The target is a cytochrome c from an unclassified Oceanobacter, possibly one domain of the protein: MKHLIVLFLLAASAATYAEHPAVEQRQQLFEEIEEQTDYLEQSVDDEHWSEVETTALKLDQQVQRLLTLFPPESSGEGRSRKAVWRHWDAFERDMMSWQMAYRDIAAAAVAEVSNEDALDQITSACRSCHRKYRSLW

The starting binder is a nanobody: QVQLVESGGGLVQAGGTLKLSCAASGSISSFNLMAWYRQAPGKQRELVASIFSGGRAIYADSVKGRFTISKDNAENTLYLRMNSLKPEDTAVYYCKAVRRNSDRLEAYWGQGTQVTVSS

Predicted complex (target, then binder):
Amino acid sequence: MKHLIVLFLLAASAATYAEHPAVEQRQQLFEEIEEQTDYLEQSVDDEHWSEVETTALKLDQQVQRLLTLFPPESSGEGRSRKAVWRHWDAFERDMMSWQMAYRDIAAAAVAEVSNEDALDQITSACRSCHRKYRSLW
Amino acid sequence: QVQLVESGGGLVQAGGTLKLSCAASGSISSFNLMAWYRQAPGKQRELVASIFSGGRAIYADSVKGRFTISKDNAENTLYLRMNSLKPEDTAVYYCKAVRRNSDRLEAYWGQGTQVTVSS
Repeated sequence: MKHLIVLFLLAASAATYAEHPAVEQRQQLFEEIEEQTDYLEQSVDDEHWSEVETTALKLDQQVQRLLTLFPPESSGEGRSRKAVWRHWDAFERDMMSWQMAYRDIAAAAVAEVSNEDALDQITSACRSCHRKYRSLW
Repeated sequence: QVQLVESGGGLVQAGGTLKLSCAASGSISSFNLMAWYRQAPGKQRELVASIFSGGRAIYADSVKGRFTISKDNAENTLYLRMNSLKPEDTAVYYCKAVRRNSDRLEAYWGQGTQVTVSS
């Protein structure tokens, strides 16, 4: 009796799956926004009004760009909770409120004054966003 | 383009009261900040008071407790009520408005109104 050995060649797939490119981009942009926000607060304390204006307007643009970095196919990838996509309208409103605080700080700098309410709003927005939408790791 | 026109200046004795108006040619609800500045002869222009879109006001120390900034969005007008006027309040008073236009801030100035406080 001849034994027929059928050798199935298994393609060894060490399949590497890639995260959506937006995941790395939003993580990097969050880090830049945090660094620039620290610089903004320092510039207000130092009364460097032209730096306050410039930095706050840059931060407004960075938050606007950040909103484009949550495509549905990246849902739950990286450090972002799926709640971002489940409650997209609330997330978008929170981000727009964050932008308005930066714009109010920039306008105050044109008048060479501090807007303490808007400064409190950016601190509160960062804390609230981490609690609601960022996974712990 | 927004135009700002100040009015209500004039001559008043020390201790007197004046109310300045700044009429805008368009909606003032779009401004992030409106403010009054003043410039005395031979001096730099200085901030007197500012009001944010939400209604919070900030005052220079020299006018705090005597001056009140306010706005009326329906009439598109900014106000400065000046009480207990002093000779050192004598200046040309200017209205300023600041708003976001796309990704930049735009500032608008009025031409000024003279306030003279006699001793």

The site spans two helical stretches of the target, E53 to Q64 and Q99 to A111, followed by a loop from E112 to N115 and by D117. Both chains are numbered sequentially, without an antibody numbering scheme. Every structure and effect described here comes from computation, not measurement. Each variant is compared with its parent, the best design up to that point.

What does L33R/F52I, in CDR1 and CDR2, do to the starting nanobody?

Prediction: Affinity decreases. The substitutions put a charge in place of a leucine and remove an aromatic ring. Neither parent nor variant has a reliable pose, so contacts cannot explain the difference, and the parent stays.

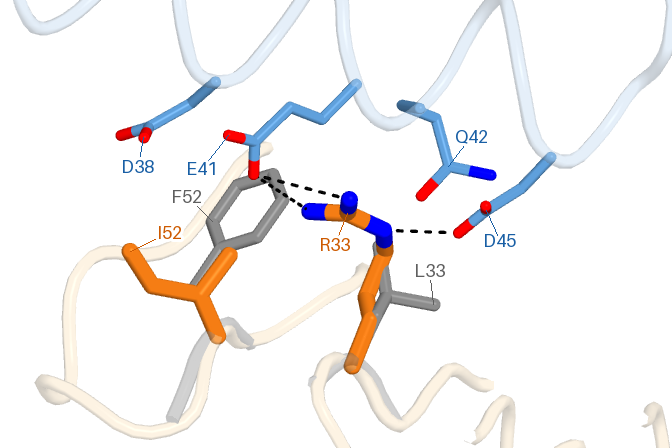
L33R/F52I near target D38, E41, Q42 and D45, with the old binder laid onto the new pose; old side chains are gray, new ones orange and target residues blue. Dashes in these pictures mark polar contacts in a single prediction; the discussion ignores those that don't recur across predictions.

How does N32Y/V98I, in CDR1 and CDR3, compare?

Prediction: This variant is expected to be a weaker binder and is set aside. Both side chains grow, but the model still cannot place the nanobody with confidence, so the cause is unclear.

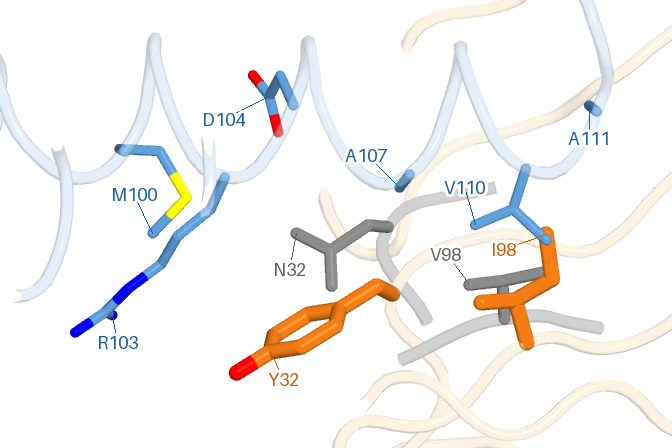
N32Y/V98I with target M100, R103, D104, A107, V110 and A111.

What follows from G54N in CDR2 together with S102T in CDR3?

Prediction: Affinity increases, and a confident pose emerges. Binder N54 hydrogen-bonds to target D117, offering the carboxylate a side-chain amide that glycine lacks. Binder T102 has no steady contact with the target. N54 is therefore the likelier contributor, although it is not tested alone. Both substitutions are carried forward.

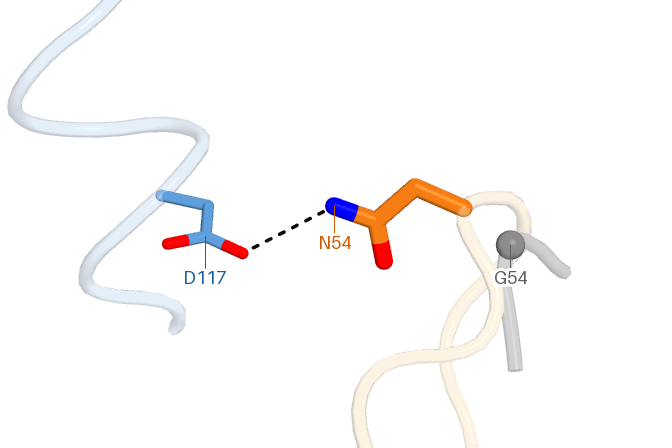
G54N beside target D117.

What happens with F52W/R56P, both in CDR2?

Prediction: The variant is expected to be a much weaker binder, and the pose becomes uncertain again. In the parent, binder F52 rests against target A108, V113 and N115, while binder R56 forms a salt bridge with target D117. Tryptophan needs more room, and proline removes the charge and constrains the backbone. Either could be responsible, and neither is kept.

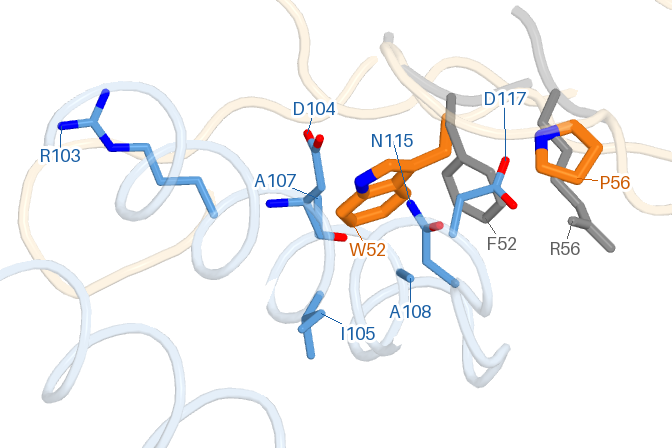
F52W/R56P laid onto the parent's pose, with target R103, D104, I105, A107, A108, N115 and D117.

Does N32L/R104Y, in CDR1 and CDR3, alter the picture?

Prediction: Affinity is essentially unchanged, so the parent stays. Binder L32 lies against target R103 and A107 as asparagine does, but gives up the hydrogen bond to target D104. Binder residue 104 only grazes target L57, whether arginine or tyrosine. Elsewhere, binder D103 gains a hydrogen bond to target Q61 and binder V98 loses contact with target A107, so gains and losses may cancel.

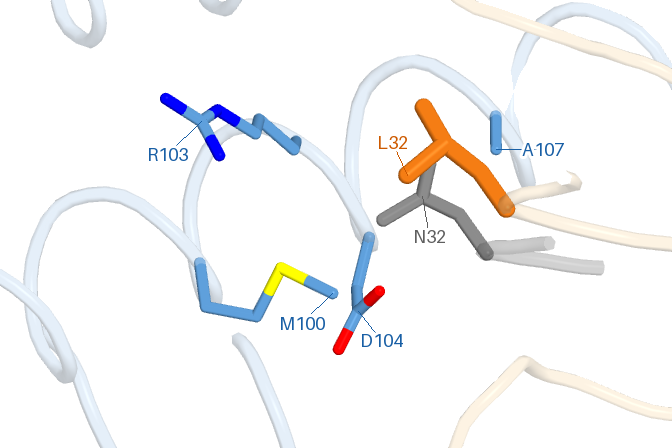
N32L with target M100, R103, D104 and A107.

What is the effect of F52Y in CDR2 with D103E in CDR3?

Prediction: Affinity decreases sharply, and no reliable pose remains. Tyrosine adds a hydroxyl to the binder ring that sits against target A108, V113 and N115. Glutamate lengthens an acidic side chain that only brushes target Q61. The ring's closer involvement makes it the more plausible cause, but the two effects cannot be separated. The parent is retained.

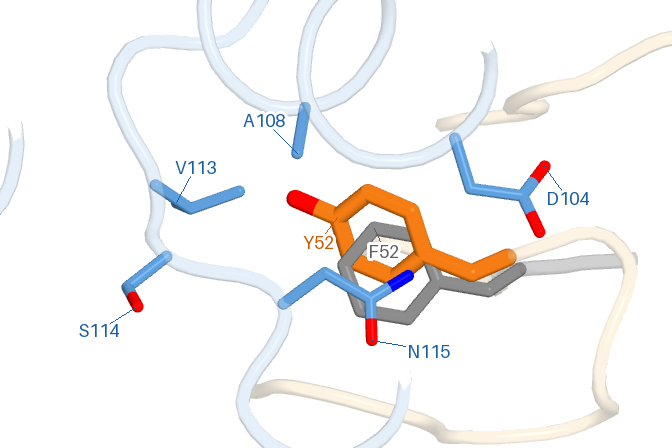
F52Y laid onto the parent's pose, with target D104, A108, V113, S114 and N115.

How does the nanobody respond to L33V in CDR1 and D103Y in CDR3?

Prediction: It is expected to be a much stronger binder. Binder V33 covers target A107 and A111 just as leucine does, with less bulk. Binder Y103 hydrogen-bonds to target Q64, where aspartate only skims Q61, and the change removes a negative charge near an acid-rich surface.

Other residues engage too. Binder Y37 and K96 hydrogen-bond to the backbone of target A111 and V110, respectively, and framework L47 meets target V113, while binder F52 leaves target A108. The shorter valine may let the nanobody settle differently, though the credit belongs to the pair. This variant becomes the parent.

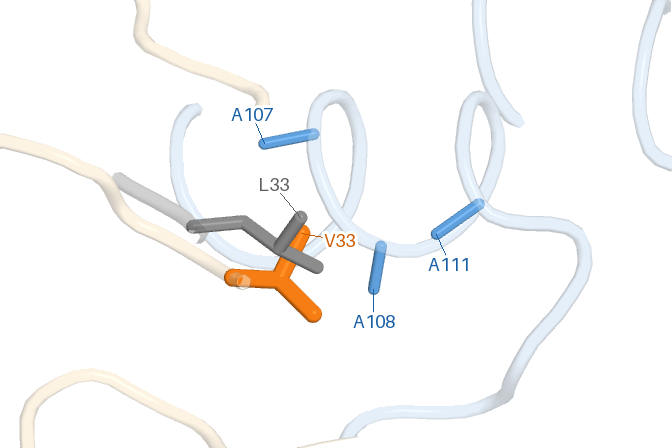
L33V with target A107, A108 and A111.

What comes of two valines in CDR3, R100V/L105V?

Prediction: Affinity increases, and both substitutions are kept. Binder R100 has a salt bridge to target D60 and touches L57, but it also lies near the like charge of target R103. V100 gives up the bridge and packs against target R103, A106 and A107, so relief of repulsion may outweigh the loss.

Binder V105 keeps only target L57 from leucine's wider contacts with E53, L57, A106, A107 and V110. Meanwhile binder Y103 settles against target Q61, and the backbone of binder T102 hydrogen-bonds to the same glutamine. Smaller side chains may let the loop fit the helices better.

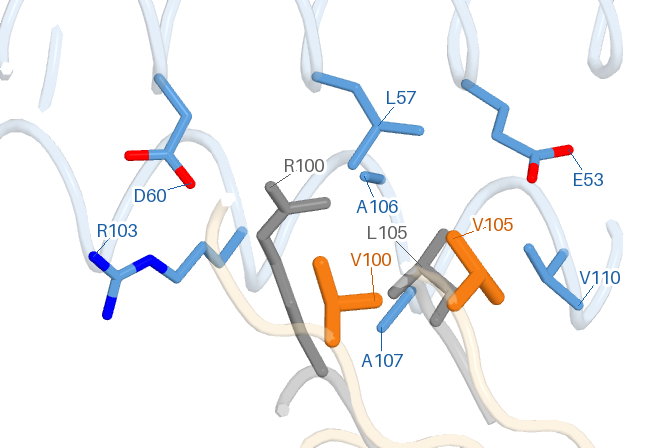
R100V/L105V with target E53, L57, D60, R103, A106, A107 and V110.

Where does N32Y/S53A, in CDR1 and CDR2, lead?

Prediction: Affinity decreases greatly, and the parent stays. Binder Y32 spreads over target M100, R103, D104 and A107 but loses asparagine's hydrogen bond to D104. A53 loses serine's light touch on that aspartate. Leucine at binder position 32 was tolerated without the bond in an earlier parent, so the ring's bulk or the change at 53 may matter more. Binder L47 and V100 also lose contact with target V113 and A106, respectively.

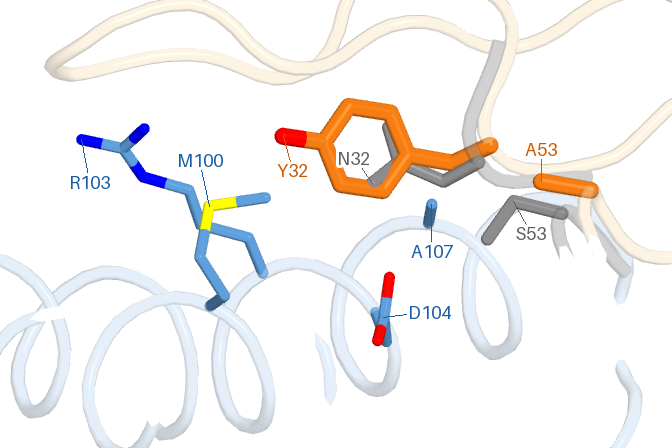
N32Y/S53A with target M100, R103, D104 and A107.

What about S50G in CDR2 combined with Y103L in CDR3?

Prediction: Affinity holds about level. Binder S50 scarcely reaches target V113, so glycine has little to lose. Binder L103 leans on target Q61 as tyrosine does, suggesting that an aromatic ring is not essential there. Binder T102 loses its packing on target D60 and its backbone bond to Q61 at no evident net cost. The parent is unchanged.

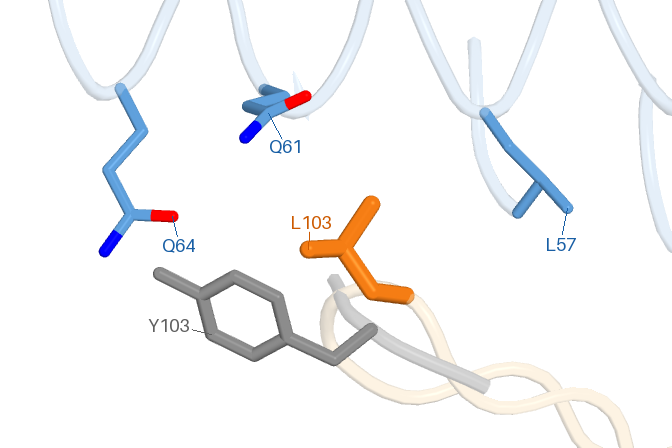
Y103L with target L57, Q61 and Q64.

How does the CDR2 pair F52L/R56D fare?

Prediction: A weaker binder is expected, and the variant is dropped. Binder L52 keeps phenylalanine's contact with target N115 but loses V113. Binder D56 replaces the salt bridge to target D117 with two negative charges close together. Both poorer packing and repulsion plausibly contribute.

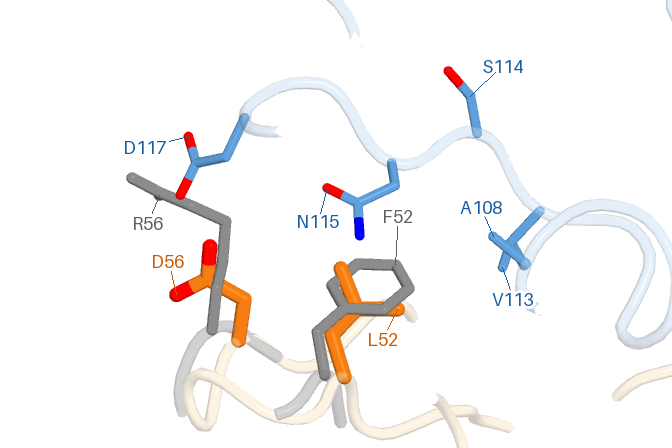
F52L/R56D with target A108, V113, S114, N115 and D117.

What does F52W in CDR2 do alongside N101Q in CDR3?

Prediction: Affinity decreases by a large margin. Binder W52 loses target V113, keeps N115 and extends over D104, A107 and A108. Binder N54 loses its hydrogen bond to target D117, and binder V33 loses target A111. Since binder residue 101 is marginal to the interface before and after, the larger ring probably displaces its neighbours. Neither substitution is carried forward.

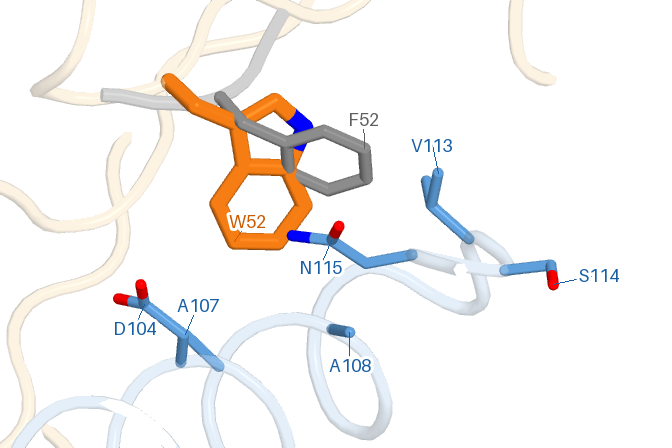
F52W with target D104, A107, A108, V113, S114 and N115.

What results from V33F in CDR1 and T102N in CDR3?

Prediction: Affinity barely moves, so the parent stands. Binder F33 adds target A108 to valine's contacts with A107 and A111. Binder N102 keeps none of threonine's hydrogen bonds to target D60, Q61 and R103. Binder Y37 and K96 lose their bonds to the target backbone, while binder S53 gains one to target D104. The new contacts may compensate for the old.

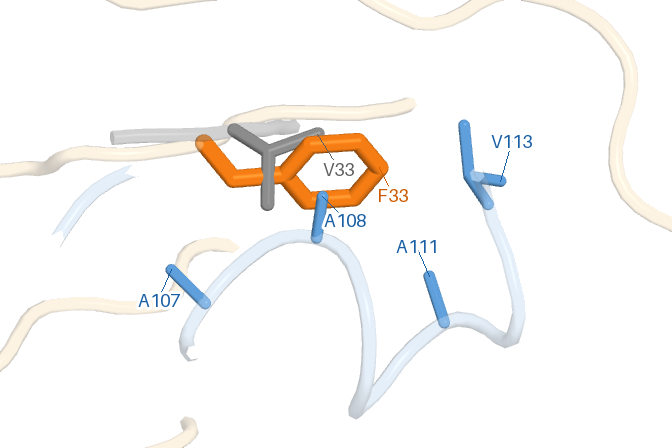
V33F with target A107, A108, A111 and V113.

How does S50L in CDR2 with T102Q in CDR3 compare with the parent?

Prediction: The variant is expected to bind about as strongly and is not adopted. Binder L50 packs against target V113, which serine hardly reaches, but binder L47 loses that contact. Binder Q102, like asparagine, makes no lasting contact with the target, suggesting again that threonine's hydrogen bonds are replaceable.

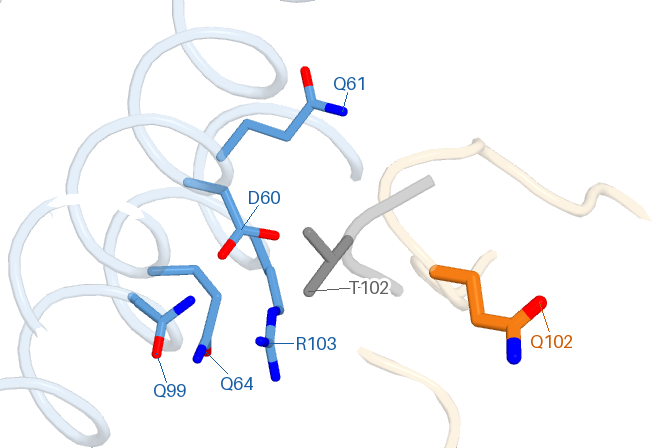
T102Q with target D60, Q61, Q64, Q99 and R103.

What happens when CDR2 carries S50N/F52I?

Prediction: Affinity decreases steeply, and the parent remains. Binder N50 reaches target V113, but binder I52 loses that residue and only grazes N115. Binder L47 also loses target V113. Branched isoleucine probably cannot fill the space of the flat phenyl ring, although a polar amide against the target's valine could also be costly.

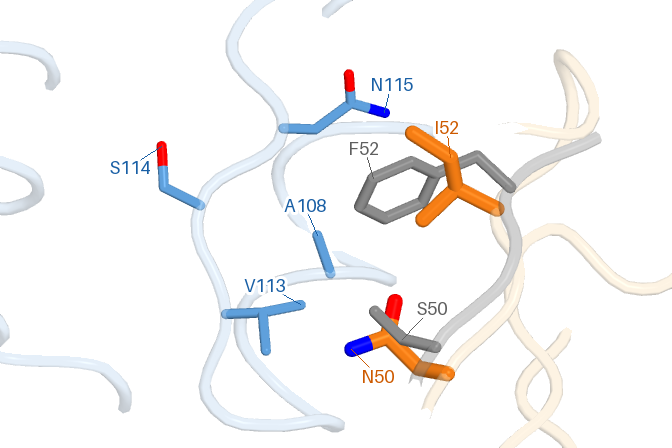
S50N/F52I with target A108, V113, S114 and N115.

What is the effect of S50T in CDR2 with V100I in CDR3?

Prediction: Affinity stays much the same. Binder T50 brushes target V113 as serine does. Binder I100 retains target R103, A106 and A107 and adds L57, while binder T102 loses contacts with target D60, Q61 and R103. The extra packing brings no net gain, and the parent is kept.

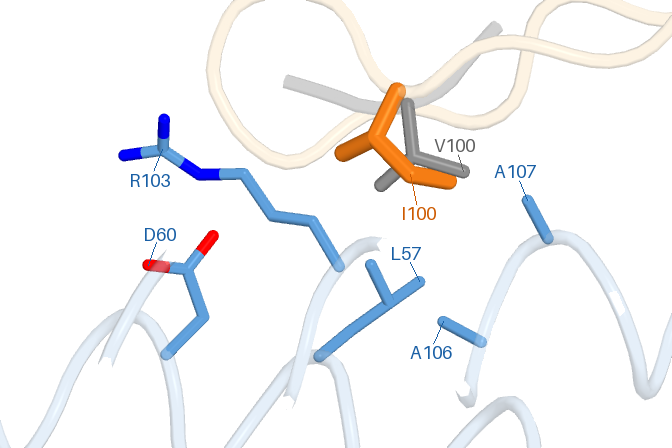
V100I with target L57, D60, R103, A106 and A107.

The best design overall carries L33V/G54N/R100V/S102T/D103Y/L105V. It has a confidently modelled interface and is expected to be a much stronger binder than the starting nanobody: QVQLVESGGGLVQAGGTLKLSCAASGSISSFNVMAWYRQAPGKQRELVASIFSNGRAIYADSVKGRFTISKDNAENTLYLRMNSLKPEDTAVYYCKAVRVNTYRVEAYWGQGTQVTVSS

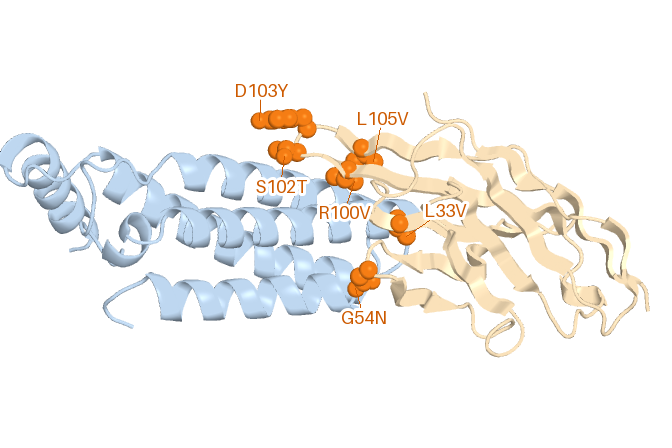
The final complex, with the target in pale blue, the binder in pale orange and side chains that differ from the start as orange spheres.

The predictions favor nonpolar coverage of target A106, A107, V110 and A111, supplied by binder V33, V98 and V100, with V105 against target L57. At binder position 100, valine or isoleucine appears to suit the neighbourhood of target R103 better than arginine. Binder L47, F52 and I58 gather around target V113. Polar contacts border this surface: binder N54 and R56 pair with target D117, N32 with target D104, and Y37 and K96 with the target backbone. At binder position 103, tyrosine or leucine serves against target Q61, while positions 50 and 102 accept several side chains.

The predictions also favor keeping phenylalanine at binder position 52, since every variant replacing it is expected to be weaker, though each carries a second substitution. With the same caveat, they argue against tyrosine at binder position 32 and against proline or aspartate in place of the arginine that faces target D117.